# Minibinder substitutions against a plant phospholipase C

The target was phosphoinositide phospholipase C from Mesangiospermae.

Target sequence: MQGMFRANGGCGYVKKPDFLLHDGPNMDVFYPHAQLHVREILKVKVFMGEGWDLDFRRTHFDLYSPPDFFVKLAIAGVPADKAKRKTKVIEDDWLPEWNEEREFPLTVPELAVLRIEALEYDTSGQNDFGGQTSLPISELRTGIRAVPLHNRRGDKYKSVRLLMQFEFA

Starting binder sequence: NPTKEELKKQRGLGDIDLTEFNFSPEFLKKFIKIFEEVLGISITEEEKEKLKKYRKEGSAKKISEFFNQIVDRNIQ

Structure prediction before any mutation:
Amino acid sequence: MQGMFRANGGCGYVKKPDFLLHDGPNMDVFYPHAQLHVREILKVKVFMGEGWDLDFRRTHFDLYSPPDFFVKLAIAGVPADKAKRKTKVIEDDWLPEWNEEREFPLTVPELAVLRIEALEYDTSGQNDFGGQTSLPISELRTGIRAVPLHNRRGDKYKSVRLLMQFEFA
Amino acid sequence: NPTKEELKKQRGLGDIDLTEFNFSPEFLKKFIKIFEEVLGISITEEEKEKLKKYRKEGSAKKISEFFNQIVDRNIQ
Repeated sequence: MQGMFRANGGCGYVKKPDFLLHDGPNMDVFYPHAQLHVREILKVKVFMGEGWDLDFRRTHFDLYSPPDFFVKLAIAGVPADKAKRKTKVIEDDWLPEWNEEREFPLTVPELAVLRIEALEYDTSGQNDFGGQTSLPISELRTGIRAVPLHNRRGDKYKSVRLLMQFEFA
Repeated sequence: NPTKEELKKQRGLGDIDLTEFNFSPEFLKKFIKIFEEVLGISITEEEKEKLKKYRKEGSAKKISEFFNQIVDRNIQ
């Protein structure tokens, strides 16, 4: 830190003392040495899904119409990489087609995990579970593939899977 | 000159692995639509008939391999 920053007017370059300091209790040391750079951008396309009518039938969802599915995508990892995205809801369709792409900039891909969750939108506000999986980015293969979903205990459903595309930019 | 494999990776089309899908007729129809309209890869009527044949055989492996062949031809 230049001593001129501390002279209540700065040294004539930039007067942003609050920008560099925190006034809160337990002032933390700034991390002046590292800005984590984006090393990879994960592109995830969610095309469509199938299998709920074979594995969940009838009473788990709405009895009078096909379910209203959407997909949540989340990155877990270092704080800079954390993100959450969701698709639109496809109403009344056992074979929902989203065709949506999301990008996830990653600074530490080795620690990143892509969480995928399918949900059925409920007008009461309590969404019904439709499956989940977690894919470590370090093990993620690129290309277009089936992504099997699992119950909350981690057991793979027989038929429920998403059609997805993974690429790094 | 980039190789065919490099061009495929640039478009996110390196491998197509559909072997775990059940491929109902409706699913295959929607997948073909995605290929043509979202991925921009033309599929001939003859190729569509072969895909329908592989679906009737219950062979997601043949479907997956055939889609990879379609991509390879399109990247030329």

All structures were modelled, and every gain, loss or preservation of binding was a computed prediction rather than a measurement.

## Mutant 1: G14→D

Binder G14, in the loop before the first strand, had no steady target contact. Aspartate here was predicted to boost binding, making this the best design so far. D14 rested against target T142 and hydrogen-bonded to it and to the G143 backbone. These contacts may have helped, although simply replacing a flexible glycine with a polar residue could have steadied the loop.

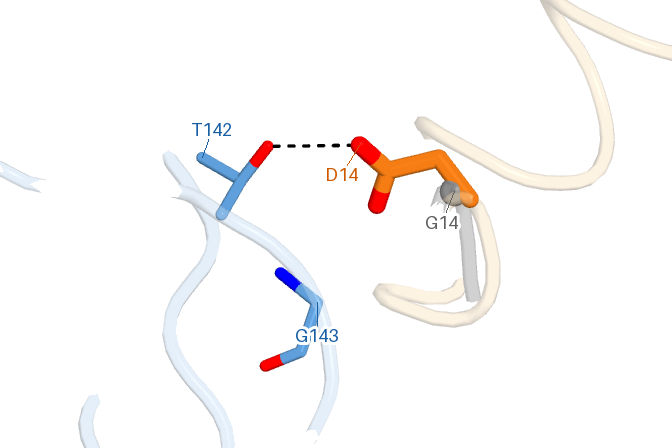
G14→D beside target T142 and G143, with the old residue gray, the new one orange and target residues blue. Only one of the repeated predictions is pictured each time, with dashes for its possible hydrogen bonds; a bond that most other predictions lack is treated as absent in the text.

## Mutant 2: D15→P

In the binder's first strand, D15 formed salt bridges with target R141 and R145 and paired with the I144 backbone. Predicted binding was essentially unchanged, and proline was not kept. The backbone pairing survived, while the salt bridges and binder D14's contacts disappeared, suggesting that the pairing mattered most.

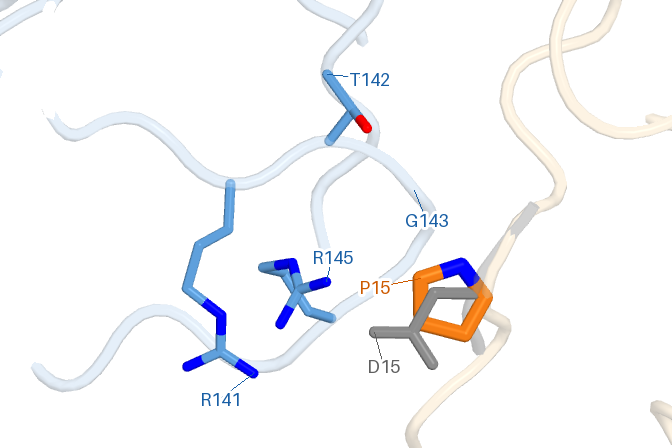
D15→P with target R141, T142, G143 and R145.

## Mutant 3: D14→I and F27→W

Binder D14 touched target T142 and G143, while F27, in the second helix, lay against target M48 and E50. Together the substitutions were predicted to destabilize the complex severely, and both were dropped. I14 made no steady contact, and W27 kept the same partners. A hydrophobic loop residue or a bulkier ring could have been responsible.

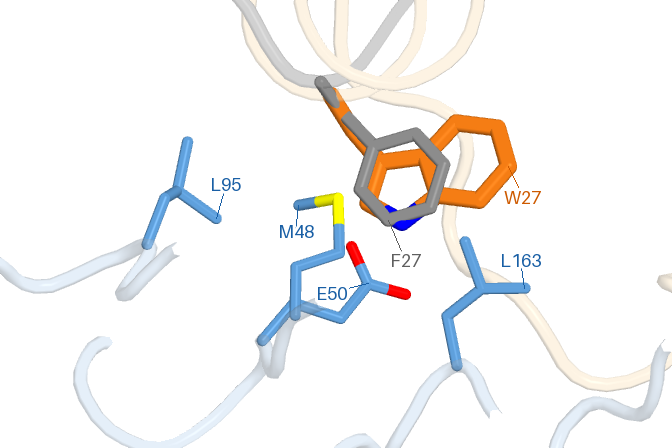
F27→W with target M48, E50, L95 and L163.

## Mutant 4: L18→M and F21→Y

Binder loop residue L18 only grazed target I144 and L163, whereas F21 nestled among target E50, A146, R161, L162 and L163. The pair was predicted to diminish binding sharply and was discarded. M18 reached target R145, A146 and L163, while Y21 shifted toward P148 and S159. Binder E20 and N22 lost backbone hydrogen bonds to the target, so the loop had apparently been displaced.

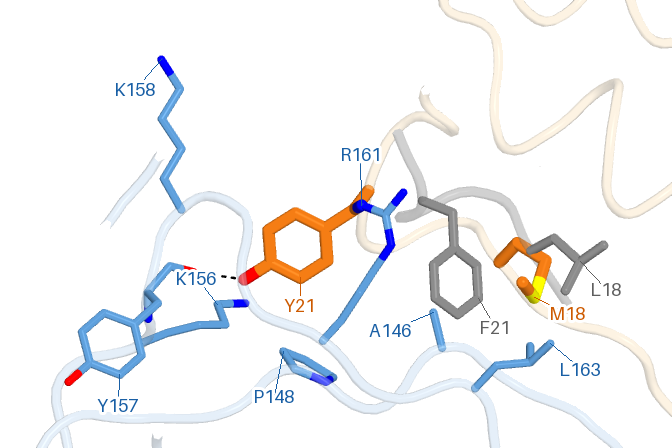
L18→M and F21→Y with target A146, P148, K156, Y157, K158, R161 and L163.

## Mutant 5: N22→K

Binder loop residue N22 hydrogen-bonded to target E50 through both backbone and side chain. Lysine was predicted to diminish binding and was rejected. Only the backbone bond remained. Despite its complementary charge, K22 formed no salt bridge with E50, so probably nothing compensated for the lost side-chain contact.

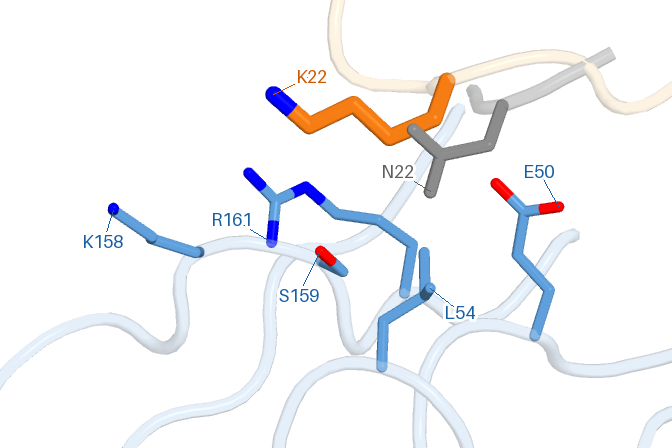
N22→K with target E50, L54, K158, S159 and R161.

## Mutant 6: F21→Y

This substitution alone added a hydroxyl to the binder ring lying among target E50, A146 and R161 to L163. The model predicted a strongly destabilized complex, so F21 stayed. Y21 hydrogen-bonded to E50 but left A146, L162 and L163, and binder D17 lost its backbone pairing with A146. The partly hydrophobic site probably could not accommodate a longer, polar-tipped side chain.

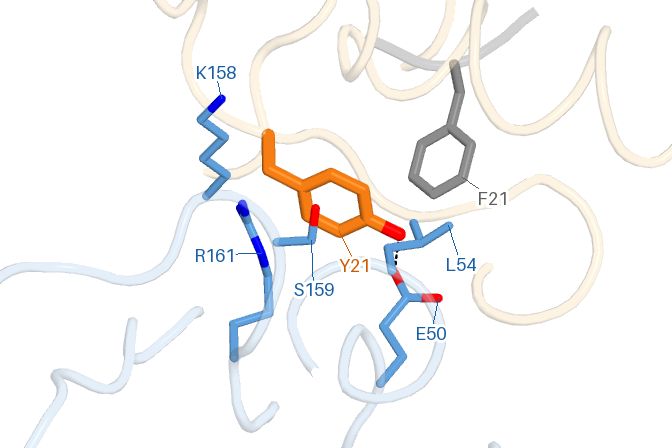
F21→Y with target E50, L54, K158, S159 and R161, the old binder overlaid on the new pose.

## Mutant 7: S24→L and K30→R

Binder S24, in a loop, brushed target L95. Binder K30, in the second helix, lay along target M48 and L95, formed a salt bridge with D93 and hydrogen-bonded to the L95 backbone. The combination left predicted binding about level and was not adopted. L24 only skimmed target E50, while R30 reproduced the lysine's contacts, as might be expected of another long, positive side chain.

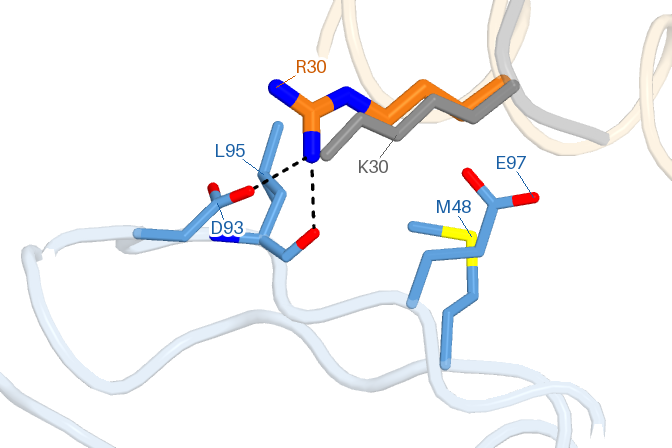
K30→R with target M48, D93, L95 and E97.

## Mutant 8: G12→H

The backbone of binder loop residue G12 hydrogen-bonded to target Q165 and E167. Histidine was predicted to diminish binding greatly, and glycine was retained. H12 leaned against E167 but lost the hydrogen bond to it, and binder D14's contacts vanished. Glycine's small size or conformational freedom likely let the loop approach the target strand closely.

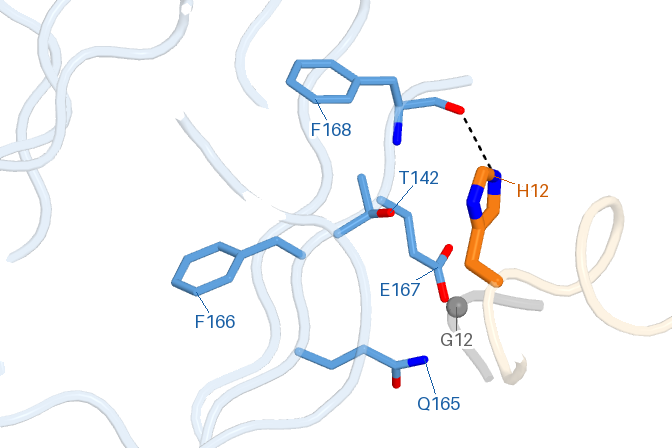
G12→H with target T142, Q165, F166, E167 and F168.

## Mutant 9: L18→M

Binder L18, in light contact with target I144 and L163, was now replaced alone. A large destabilization was predicted, and methionine was set aside. M18 settled against L163, while binder L39 lost touch with target I144. These modest changes did not explain the size of the effect, though branched leucine may have supported the binder's own packing.

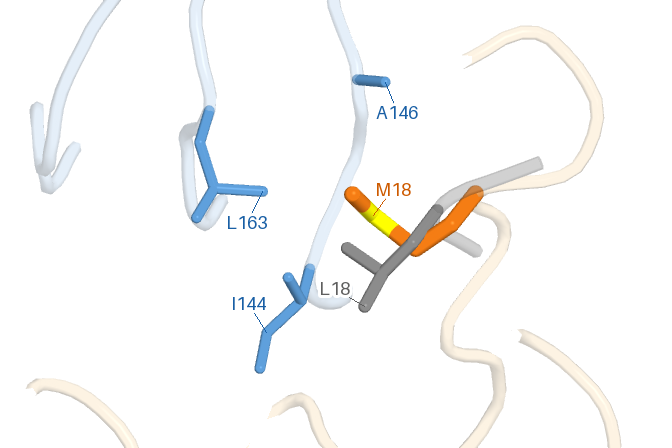
L18→M with target I144, A146 and L163.

## Mutant 10: R11→F

Binder R11, in the first helix, made a backbone hydrogen bond to target Q165. Phenylalanine was predicted to destabilize the complex and was not carried forward. The bond persisted, so the contacts offered no clear explanation. Losing a positive charge near target E167 was one possibility.

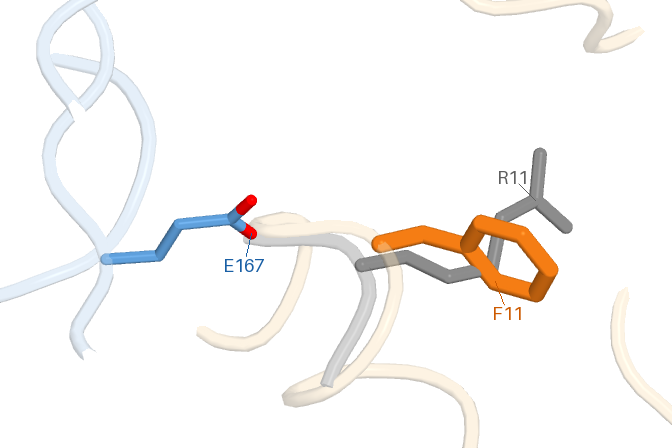
R11→F with target E167.

## Mutant 11: N22→R

Binder N22, with its backbone and side-chain bonds to target E50, was changed to arginine. Predicted binding held roughly steady, and N22 remained. Like lysine, R22 kept only the backbone bond, but it also lay against target L54, which may have offset the loss.

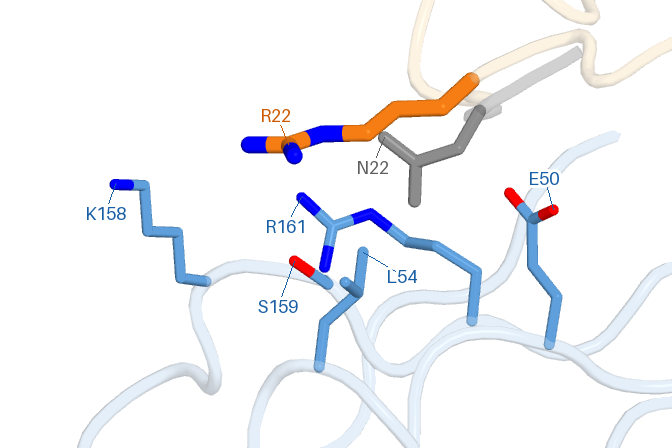
N22→R with target E50, L54, K158, S159 and R161.

## Mutant 12: I16→S

In the binder's first strand, I16 rested against target I144. Serine was predicted to diminish binding drastically and was abandoned. S16 merely grazed target R141, and binder R11 and G12 lost their hydrogen bonds to target Q165. Removing a hydrophobic, strand-favoring side chain probably loosened both the strand and the preceding loop.

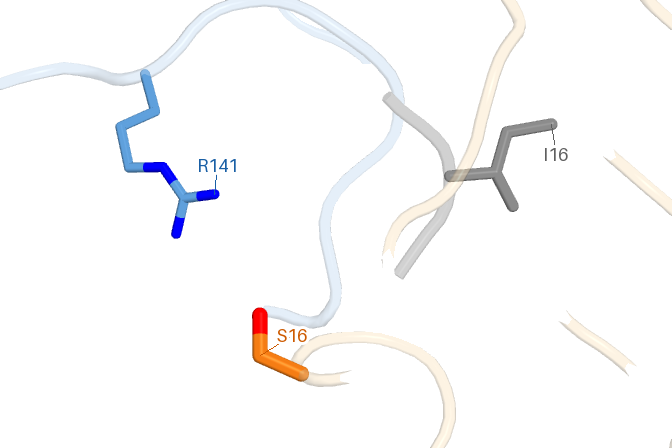
I16→S with target R141, the old binder overlaid on the new pose.

## Mutant 13: D14→R

This substitution reversed the charge of binder D14, which was hydrogen-bonded to target T142 and G143. The complex was predicted to be about as stable as before, and D14 was kept. R14 had no steady target contact. Aspartate's hydrogen bonds therefore seemed dispensable, and the gain in mutant 1 may have come from replacing glycine with a polar residue.

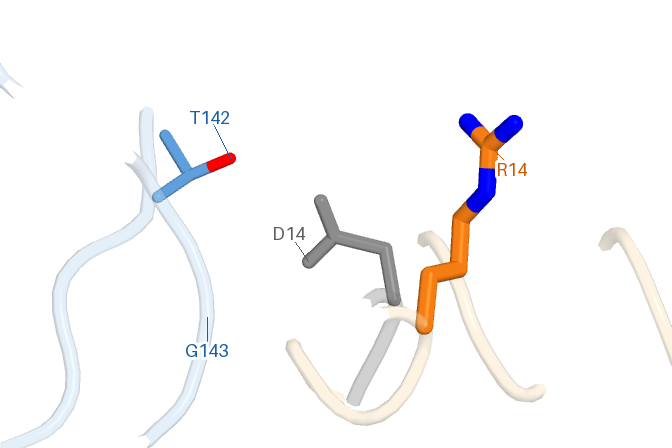
D14→R with target T142 and G143.

## Mutant 14: D17→E and F27→Y

Binder strand residue D17 paired with the backbone of target I144 and A146 and formed a salt bridge with R141, while binder F27 contacted target M48 and E50. This mutant was predicted to destabilize the complex and was dropped. E17 kept the pairing but traded the salt bridge for contact with target R145. Y27 additionally reached target L95, which binder K30 no longer lay against. Either disturbance could have caused the decline.

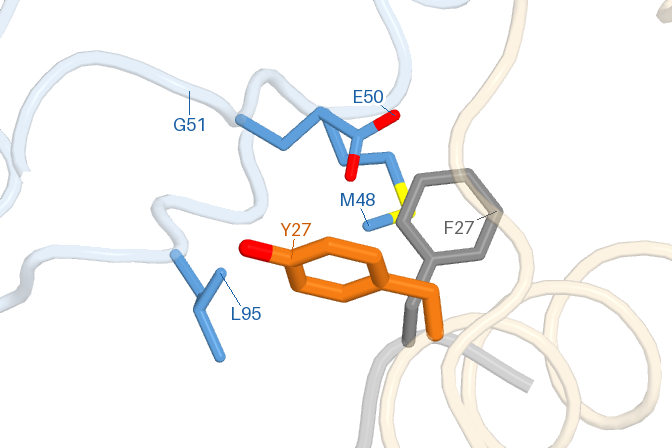
F27→Y with target M48, E50, G51 and L95.

## Mutant 15: F21→L and F27→T

Both binder phenylalanines bordered target E50, with F21 also touching A146 and R161 to L163, and F27 touching M48. Replacing them together was predicted to stabilize the complex, and this became the best design so far. L21 kept contact with E50 and A146, T27 hydrogen-bonded to E50, and binder D15 and D17 drew against target R145. Smaller side chains may have let the binder seat better while giving E50 a polar partner, but neither substitution was tested alone.

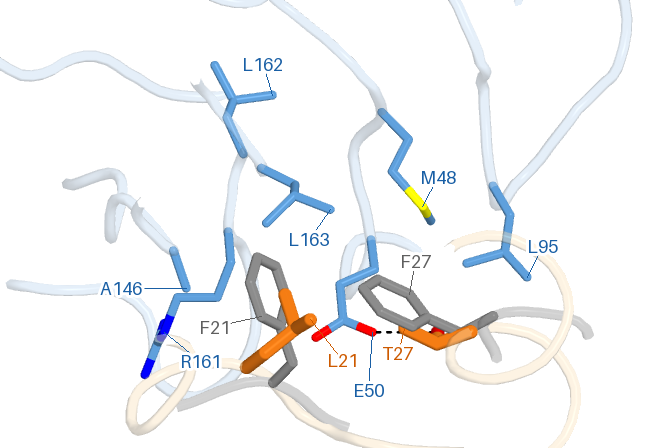
F21→L and F27→T with target M48, E50, L95, A146, R161, L162 and L163.

## Mutant 16: D15→K

In the updated binder, D15 still formed salt bridges with target R141 and R145 and paired with I144. Lysine was predicted to preserve binding at about the same level and was not adopted. K15 kept the pairing and lay along R145, while binder D17 took over the salt bridge to R145, perhaps cushioning the charge reversal.

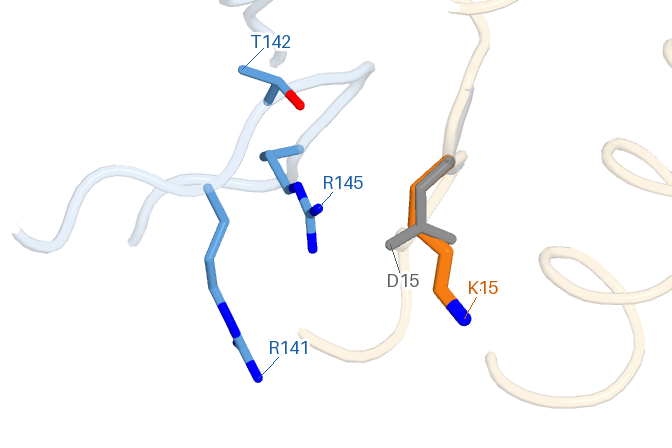
D15→K with target R141, T142 and R145.

## Mutant 17: D15→K and I16→V

Binder D15, the partner of target R141 and R145, was replaced along with I16, which lay against target I144. No appreciable change in binding was predicted, and neither substitution was kept. K15 behaved as before, V16 still touched I144, and binder L13 joined it there. Unlike serine, valine retained the branched, hydrophobic character that this position seemed to need.

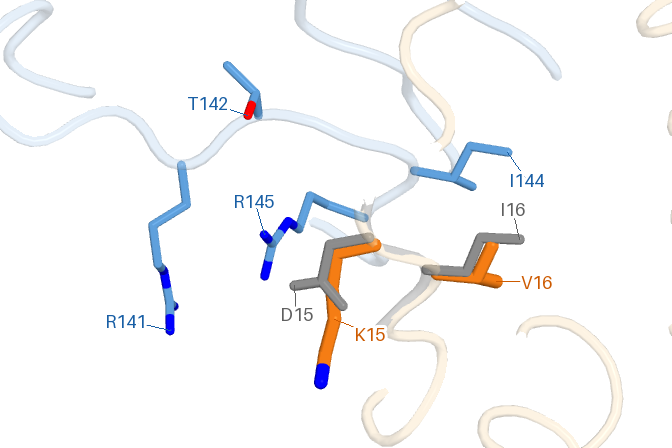
D15→K and I16→V with target R141, T142, I144 and R145.

## The best design and the target's preferences

Mutant 15, carrying G14→D, F21→L and F27→T, was the best design overall. It had a confidently modelled interface and was predicted to bind far better than the starting design.

Final binder sequence: NPTKEELKKQRGLDDIDLTELNFSPETLKKFIKIFEEVLGISITEEEKEKLKKYRKEGSAKKISEFFNQIVDRNIQ

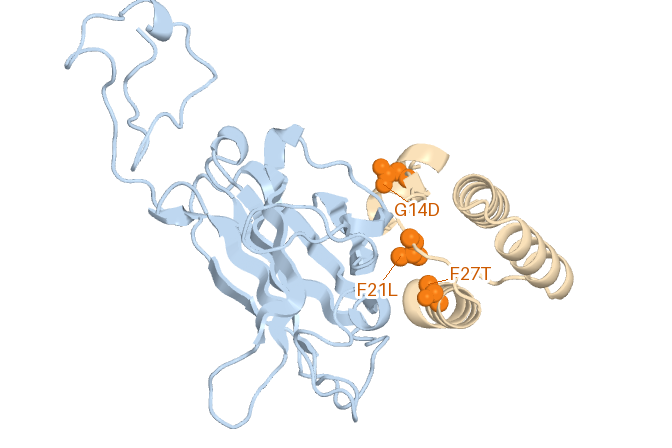
The final complex, with the target pale blue, the binder pale orange and the side chains that differed from the start as orange spheres.

The predictions favored a binder strand at positions 15 to 17, paired with the backbone of target I144 and A146, with isoleucine or valine at 16 covering I144. They favored glycine at binder position 12, bonded to target Q165 and E167, along with arginine at 11, a charged residue at 14 and leucine at 18. Binder position 15 tolerated varied side chains.

Around target E50, the predictions favored binder L21 and T27 together, with asparagine or arginine at 22. Lysine or arginine at binder position 30 suited target D93 and L95. Binder F31, I34 and L39 covered the hydrophobic surface of target F47, M48, I144 and L163, although they were never varied.

The substitutions most clearly disfavored by the predictions were histidine at binder position 12, serine at 16, methionine at 18 and tyrosine at 21, followed by phenylalanine at 11 and lysine at 22. Larger rings at 27 also appeared only in mutants with weaker predicted binding, but always alongside another substitution.